# Fitting a minibinder to a phosphomevalonate dehydratase small subunit-like domain

The surface covered by this binder consisted of two short helices and their neighboring loops, with exposed valines beside a polar stretch of backbone and serines. It belonged to a bacterial phosphomevalonate dehydratase small subunit-like domain-containing protein. All structures and binding outcomes here were computational estimates, and none was measured.

Target sequence: MGRKIKGRGAVGGIAKGFAMVSEETIQGWSGIDEETGLIMEIGHPFEGKSIIGSILIISGGKGSNGWSCHFHAAKMSGKAPAGMVFPKIDSRTGVAAVVTGVPTVTDLEENVFELVKTGDYVLVNGDEGYIEILESGEEANG

Starting binder: NRIILAMQIELAETYLSHLFSKGAGEFFPEISPEDLTDEVLSDFLSRNGIYSFEDMIRFLRRNIRDFPQYRRIFETSIEYARAMIEFLRRNQ

Computed backbone of the complex, before any changes:
Amino acid sequence: MGRKIKGRGAVGGIAKGFAMVSEETIQGWSGIDEETGLIMEIGHPFEGKSIIGSILIISGGKGSNGWSCHFHAAKMSGKAPAGMVFPKIDSRTGVAAVVTGVPTVTDLEENVFELVKTGDYVLVNGDEGYIEILESGEEANG
Amino acid sequence: NRIILAMQIELAETYLSHLFSKGAGEFFPEISPEDLTDEVLSDFLSRNGIYSFEDMIRFLRRNIRDFPQYRRIFETSIEYARAMIEFLRRNQ
């Protein structure tokens, strides 16, 4: 409780939410339903799950450029994550962070996929460049 | 600077997709919303003199002047371009 993982603030602000953690990235095209906030990518660990208000922790984006436009559409519909965490940032995740304006931390000093689990309650501090596990989800009744 | 170009292309696609969703795409008749490839987007940036996010802001301000009925969309895109400038400064 209160474990901090340092990184770099990519987009400022502070957000809290339940973590959605996957090393498997999300397909932009047809992978996110911007009207519902549901992950529609067949076979993805989050298939059928909502990103709304989550702390989304994934390895990056995939597919063509324009990956970020699906996050922009989700934001415009009120269906975006509350914050985002990427181990490192690239053109897709960088633009997605900017166009959603949600607090984002990157360049983490530790392996976030080993330390944070789906269902943990997590704070993202984009101003100071860290994330903090506020409450462990007890395996999210898993 | 390949990362900056890739970010410019990514933002341009977001901008054009947003315009098309609002029915404003007739102002760019040479661009199909179904075919927003890296080549098409790179050509769009080059043809409009966009080599920086500051250039993108200048371009968007001209669009407000020329197409004031879409002012809010262009203002939102200016905000994104400014946020990209701040993002790049913060992430150096």

The 92-residue minibinder met this surface mainly through helices 1 and 4. Each trial made two swaps in the current lead, the best design up to that point, so each outcome belonged to the pair. Target residues are labeled as such, and all others are the binder's.

## Helix 1 and the end of helix 4

Trial 1, Glu10→Thr/Arg90→His, underperformed in silico. Glu10 on helix 1 had hydrogen-bonded to target Ser68 and the backbone of target Gly66, Trp67 and Ser68, while Arg90 on helix 4 had reached the backbone of target Gly9, Gly126 and Asp127. The variant could not be placed reliably, but both shorter side chains plausibly fell short of these partners.

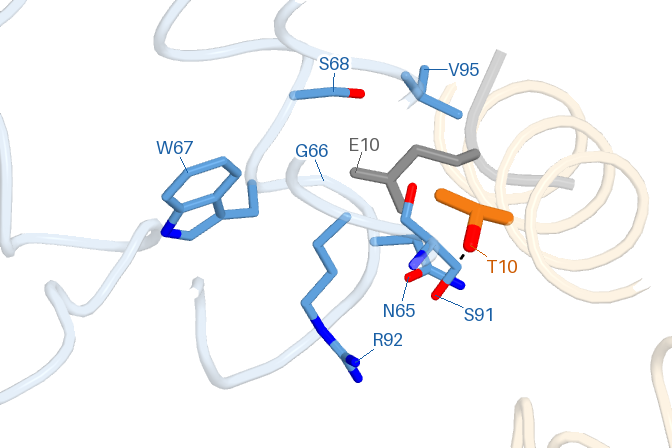
Glu10→Thr near target Gly66, Trp67 and Ser68, with the old side chain gray, the new one orange and target residues blue. These views use one predicted model apiece and draw its polar contacts as dashes; the description keeps to bonds found in a majority of the models.

Leu11→Trp/Arg90→Tyr, in trial 2, was strongly disfavored by the calculation. Leu11 had rested against target Val95, and Arg90 had supplied backbone hydrogen bonds. No dependable complex emerged. Tryptophan may have crowded the valine, and tyrosine lacks arginine's array of hydrogen-bond donors.

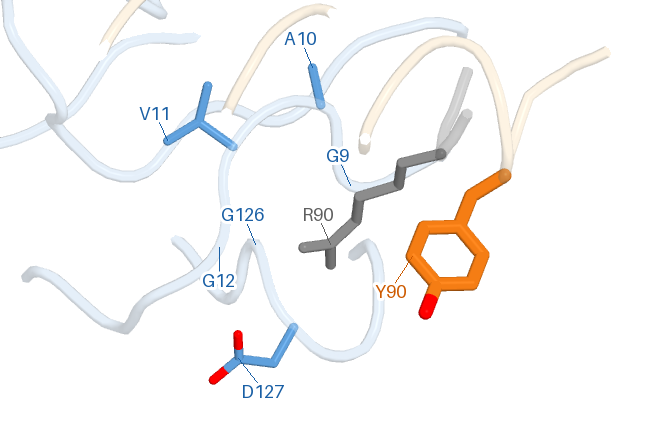
Arg90→Tyr, overlaid on the earlier pose, near target Gly9, Gly126 and Asp127.

In trial 3, Glu10→Tyr/Glu13→Arg was predicted to weaken binding. Both glutamates had hydrogen-bonded to the backbone of target Gly66, and Glu13 also to target Asn65. The new arrangement was uncertain, though a tyrosine ring would probably be a poor substitute for a carboxylate accepting bonds from backbone amides.

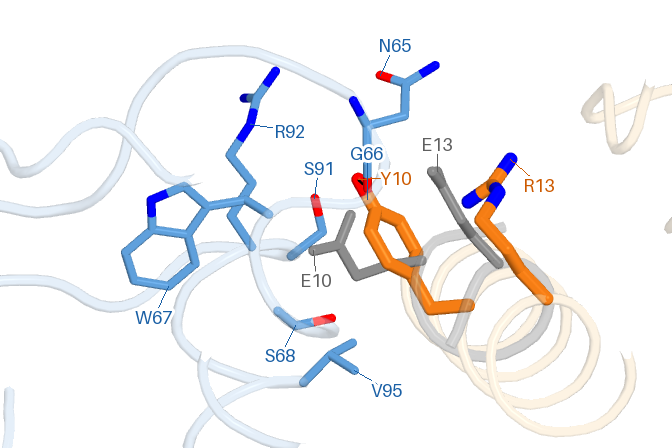
Glu10→Tyr/Glu13→Arg beside target Asn65 through Ser68.

Trial 4 combined Met7→Lys/Met84→Leu, leaving the design much less likely to bind, by the model. Met7 had lain against target Ser91 and Val95, and Met84, from helix 4, against target Val95 and Val98. Without a trustworthy structure, a charge beside the valines and leucine's shorter, branched shape were both possible causes.

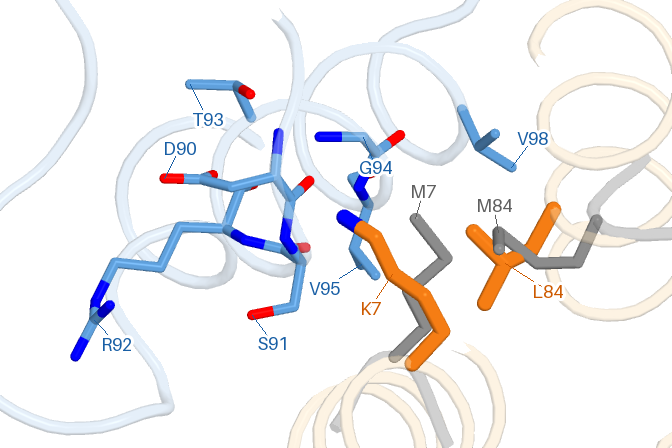
Met7→Lys/Met84→Leu, superimposed on the earlier pose, near target Ser91, Val95 and Val98.

Met7→Asn/Asn91→Ser underperformed badly in silico in trial 5. Asn91, in the binder's tail, had hydrogen-bonded to target Arg8. The model settled on no clear binding mode, and a short polar asparagine may have covered target Val95 less well than Met7 had. The starting design remained the current lead.

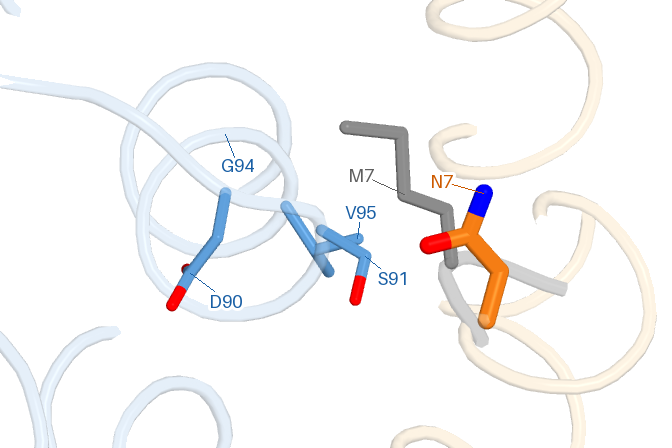
Met7→Asn beside target Ser91 and Val95.

## The polar rims

Trial 6, Glu13→Arg/Phe27→Val, was strongly favored by the calculation and became the current lead. Arg13 lay against target Gly66 and Cys69, giving up glutamate's hydrogen bonds, and Asp38 on helix 2 lost its bond to target Asn65. Loop position 27 made no lasting target contact with either side chain. These contacts did not explain the gain.

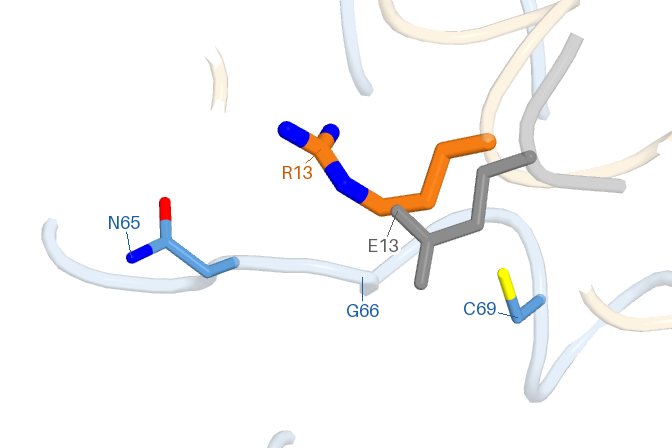
Glu13→Arg with target Asn65, Gly66 and Cys69.

With Leu11→Ile/Asn91→Ser, trial 7 was less likely to bind, by the model. Ile11 still touched target Val95, and Ser91 hydrogen-bonded to target Arg8, which Asn91 had only leaned on in this lead. However, Glu10 gained contact with target Ser91 while losing its packing and backbone bond to target Ser68, and Arg13 left target Cys69. Those indirect losses may have outweighed the new bond.

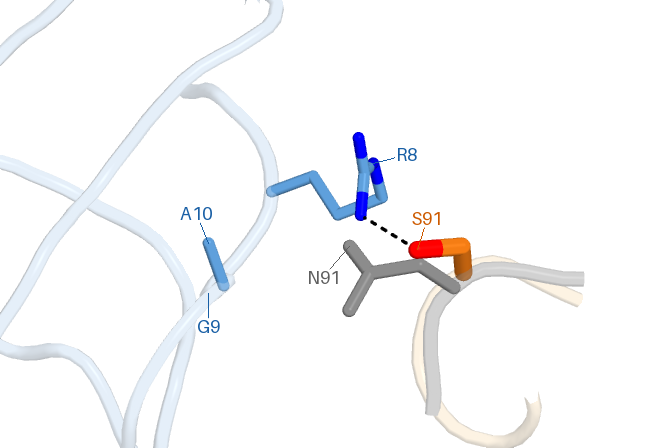
Asn91→Ser next to target Arg8, Gly9 and Ala10.

## Along the valine-bearing target helix

Ala83→Phe/Met84→Ile, in trial 8, was predicted to weaken binding greatly. Phe83 settled against target Val98, which alanine had only grazed, while Ile84 kept target Val98 but lost target Val95. Leu11 and Phe87 also lost their valine contacts, suggesting that the new shapes disturbed the wider hydrophobic fit.

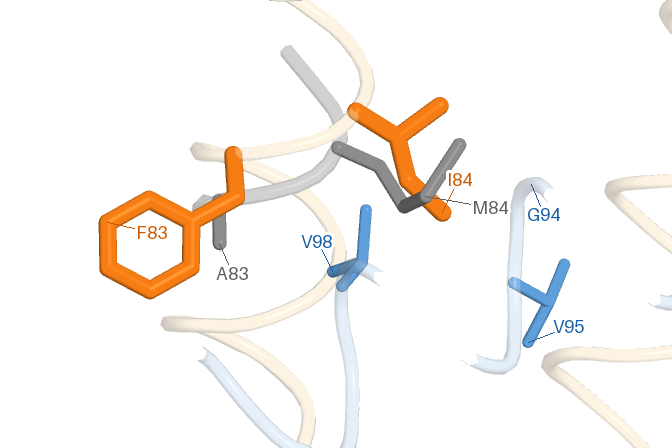
Ala83→Phe/Met84→Ile facing target Gly94, Val95 and Val98.

Trial 9 introduced Met7→Val/Arg90→Asp and underperformed in silico. Val7 retained methionine's partners, target Ser91 and Val95, although Leu11 slipped off the latter. Asp90 lost arginine's bond to the backbone of target Gly126, probably because a carboxylate has no hydrogen to donate to a carbonyl.

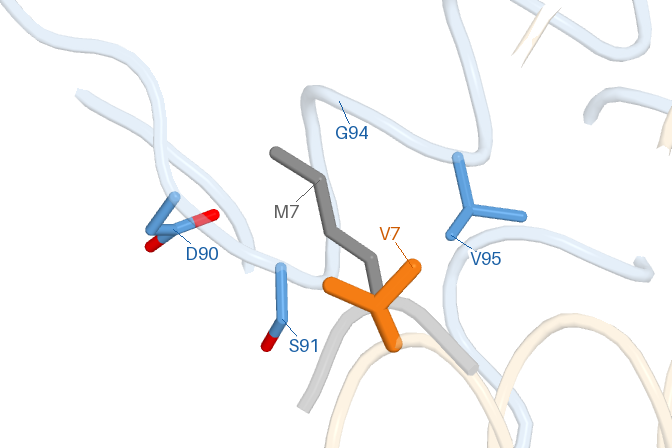
Met7→Val near target Ser91, Gly94 and Val95.

In trial 10, Met7→Tyr/Ala83→Gly was predicted to strengthen binding, and both swaps were carried forward. Tyr7 gave up target Val95 but lay across target Asp90 and Ser91, hydrogen-bonding to the aspartate's backbone. A ring tipped with a hydroxyl seemed suited to this polar edge. Gly83, like alanine, scarcely reached target Val98, and Asn91 gained contact with target Ala10.

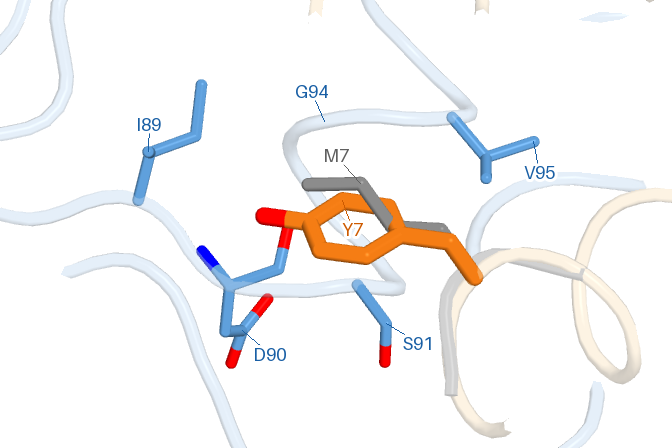
Met7→Tyr alongside target Asp90, Ser91 and Val95.

Thr76→Ile/Phe87→Ser made trial 11 far less likely to bind, by the model. Phe87 had nestled among target Ala10, Ile89, Gly94 and Val98, whereas serine merely brushed the last. Ile76 lost a faint contact with target His72. The binder shifted, and Tyr7 and Arg90 lost their backbone bonds, consistent with the phenyl ring having served as an anchor.

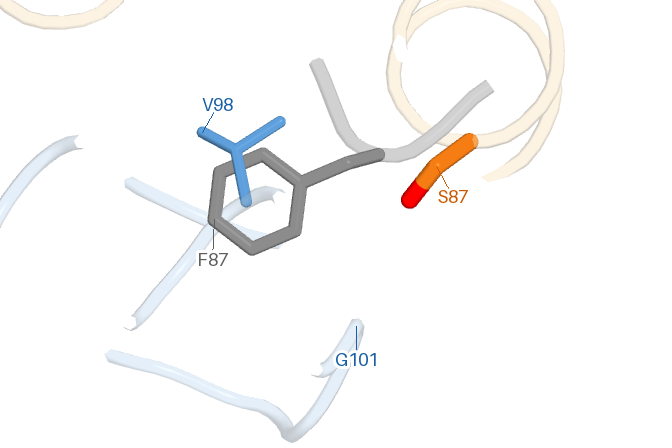
Phe87→Ser near target Val98 and Gly101, with the old binder laid onto the new pose.

Trial 12, Tyr7→Thr/Glu10→Asn, was heavily disfavored by the calculation. Thr7 kept only target Ser91 and Asn10 only target Val95, so the bonds to target Asp90 and Ser68 disappeared. Leu11's packing and Asn91's bond to target Arg8 went too. Both replacements were polar, but apparently too short to reach the same partners.

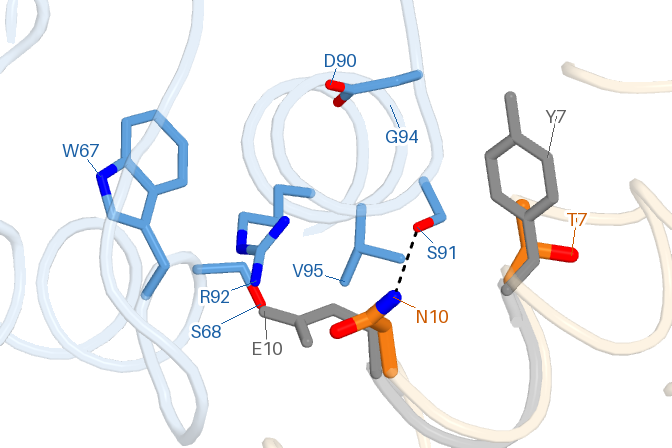
Tyr7→Thr/Glu10→Asn with target Ser68, Asp90, Ser91 and Val95.

The pair in trial 13, Tyr7→Trp/Arg13→Leu, underperformed in silico. Trp7 covered target Asp90, Ser91 and Gly94 without tyrosine's hydrogen bond. Leu13 touched target Asn65 and Gly66, where this lead's arginine had touched target Asn65 and Cys69. Glu10 gained backbone bonds, but these and the larger ring perhaps could not offset the missing hydroxyl.

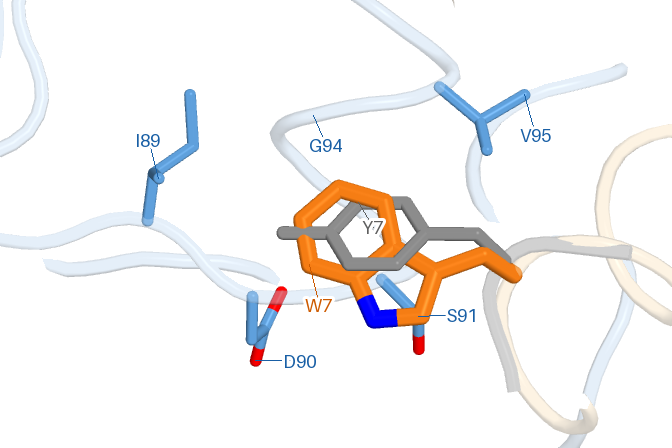
Tyr7→Trp beside target Asp90, Ser91 and Gly94.

## The flanks of the interface and the face of helix 1

Ala24→Met/Gly83→Ala was disfavored by the calculation in trial 14. Loop position 24 had no persistent target contact before or after, and position 83 still only skimmed target Val98. The interface offered no clear explanation.

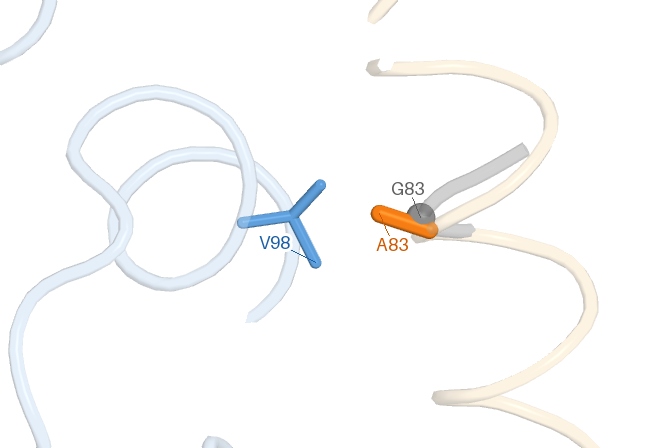
Gly83→Ala opposite target Val98.

Trial 15 paired Ala6→Lys/Arg90→Met and was predicted to weaken binding sharply. Ala6 had sat just within reach of target Ser91, and Arg90 had bonded to the backbone of target Gly126. The variant's placement was unreliable. Lysine may have crowded the edge, and methionine could not donate arginine's hydrogen bond.

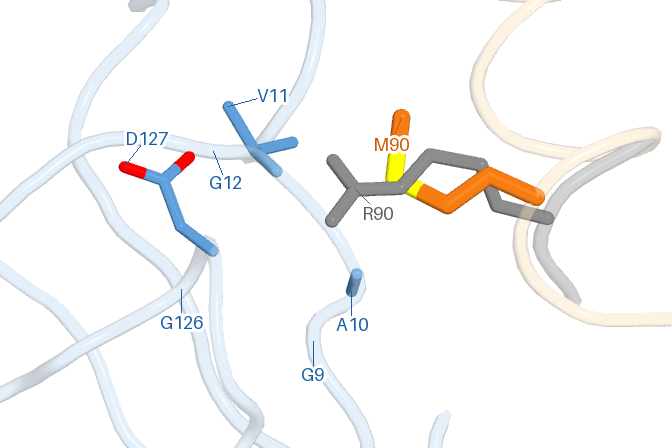
Arg90→Met, overlaid on the earlier pose, near target Gly9, Gly126 and Asp127.

In trial 16, Leu11→Phe/Arg13→Glu left predicted binding about unchanged, and the current lead stayed. Phe11 had less contact with target Val95 than leucine had. Glu13 bonded to the backbone of target Gly66, and Glu10 to that of target Gly66 and Trp67. Either gains and losses cancelled, or neither position was very sensitive to these swaps.

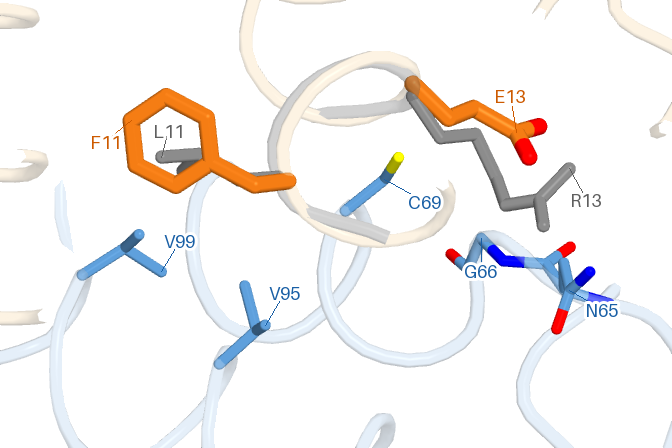
Leu11→Phe/Arg13→Glu with target Gly66, Cys69 and Val95.

Glu10→Pro/Arg13→Lys, trial 17, underperformed by a wide margin in silico. No credible complex was predicted. Lysine preserved the charge that had sat near target Asn65 and Cys69, while proline removed the carboxylate bonded to target Ser68 and, lacking a backbone NH, may also have distorted helix 1.

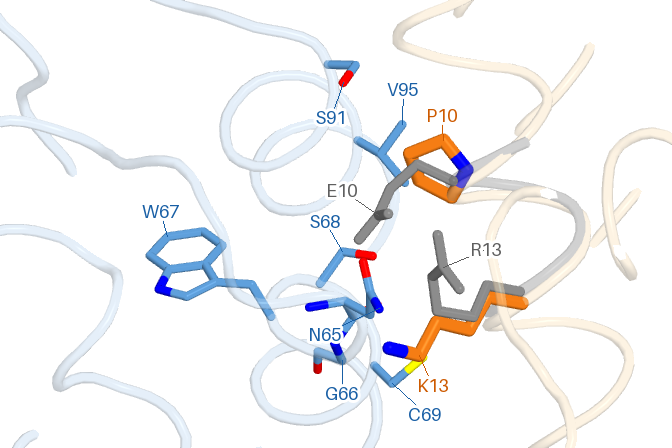
Glu10→Pro/Arg13→Lys, superimposed on the earlier pose, beside target Asn65 through Cys69.

With Asp66→Arg/Gly83→Gln, trial 18 outperformed the current lead in silico and replaced it. Position 66 on helix 3 made no stable target contact either way, and Gln83 only grazed target Val98. Glu10 gained a bond to the backbone of target Trp67, but Thr14 lost its bond to target Ser68, and Arg90 its bond to target Gly126. The contacts left the gain unexplained, and effects within the binder may have contributed.

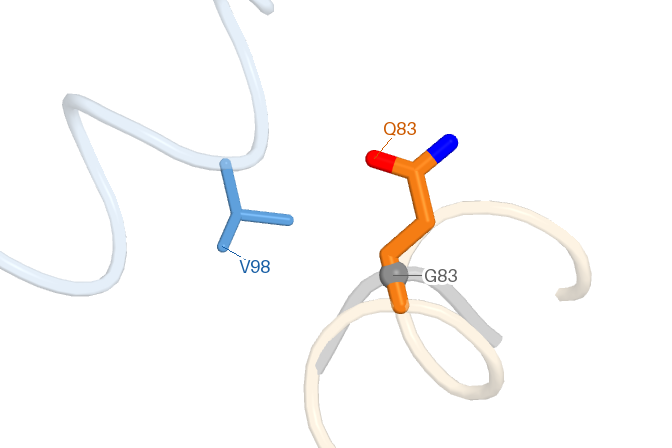
Gly83→Gln opposite target Val98.

Trial 19, Ala6→Thr/Tyr7→Ser, was much less likely to bind, by the model. Thr6 turned a marginal contact with target Ser91 into a hydrogen bond, but Ser7 lost tyrosine's packing and its bond to target Asp90. Glu10 also released target Trp67. The added bond seemed poor compensation for the ring.

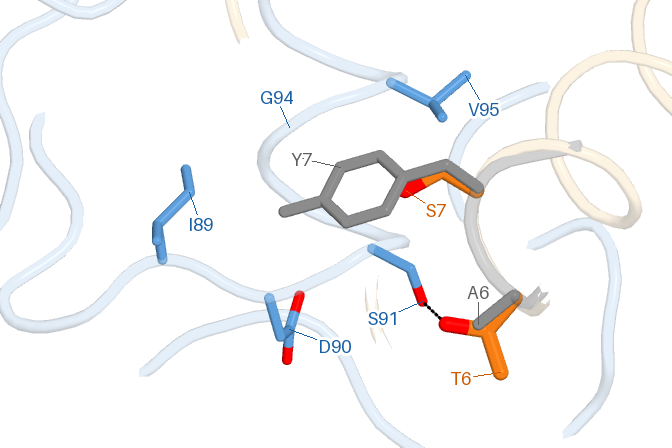
Ala6→Thr/Tyr7→Ser near target Asp90, Ser91 and Val95.

## The interface as a whole

The best design came from trial 18 and was strongly favored over the start by the calculation. It differed by Met7→Tyr/Glu13→Arg/Phe27→Val/Asp66→Arg/Ala83→Gln.

Best binder: NRIILAYQIELARTYLSHLFSKGAGEVFPEISPEDLTDEVLSDFLSRNGIYSFEDMIRFLRRNIRRFPQYRRIFETSIEYARQMIEFLRRNQ

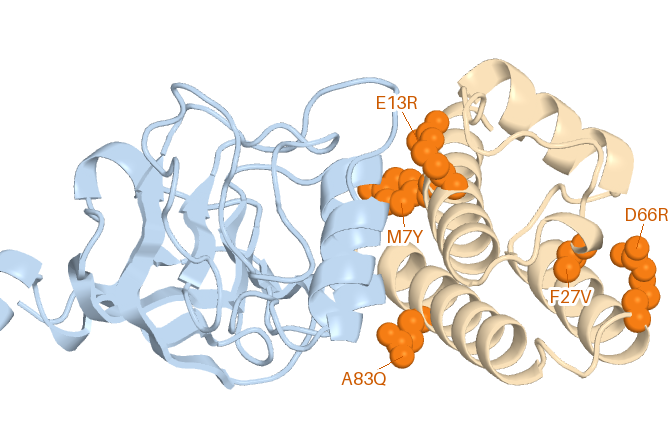
The whole final complex, with the target pale blue, the binder pale orange and side chains that differ from the start as orange spheres.

On helix 1, the predictions favored glutamate at 10, bonding to target Trp67 and Ser68, and tyrosine at 7, reaching the backbone of target Asp90. Beside these polar anchors, they favored hydrophobic Leu11 and Met84 over target Val95, and Phe87 among target Ala10, Ile89, Gly94 and Val98. Asn91 bonded to target Arg8, while Thr14, His18 and Tyr80 surrounded target His72 but were never varied. Position 13 appeared to accept either charge, and position 83 showed no simple size preference.

The calculations disfavored every pair that replaced Glu10, Met84, Phe87 or Arg90, although Arg90's hydrogen bond was absent from the best design. Short or charged side chains at 7 also fared poorly. Since swaps always came in pairs, these preferences remained inferences, and an extra hydrogen bond alone was no reliable sign of stronger predicted binding.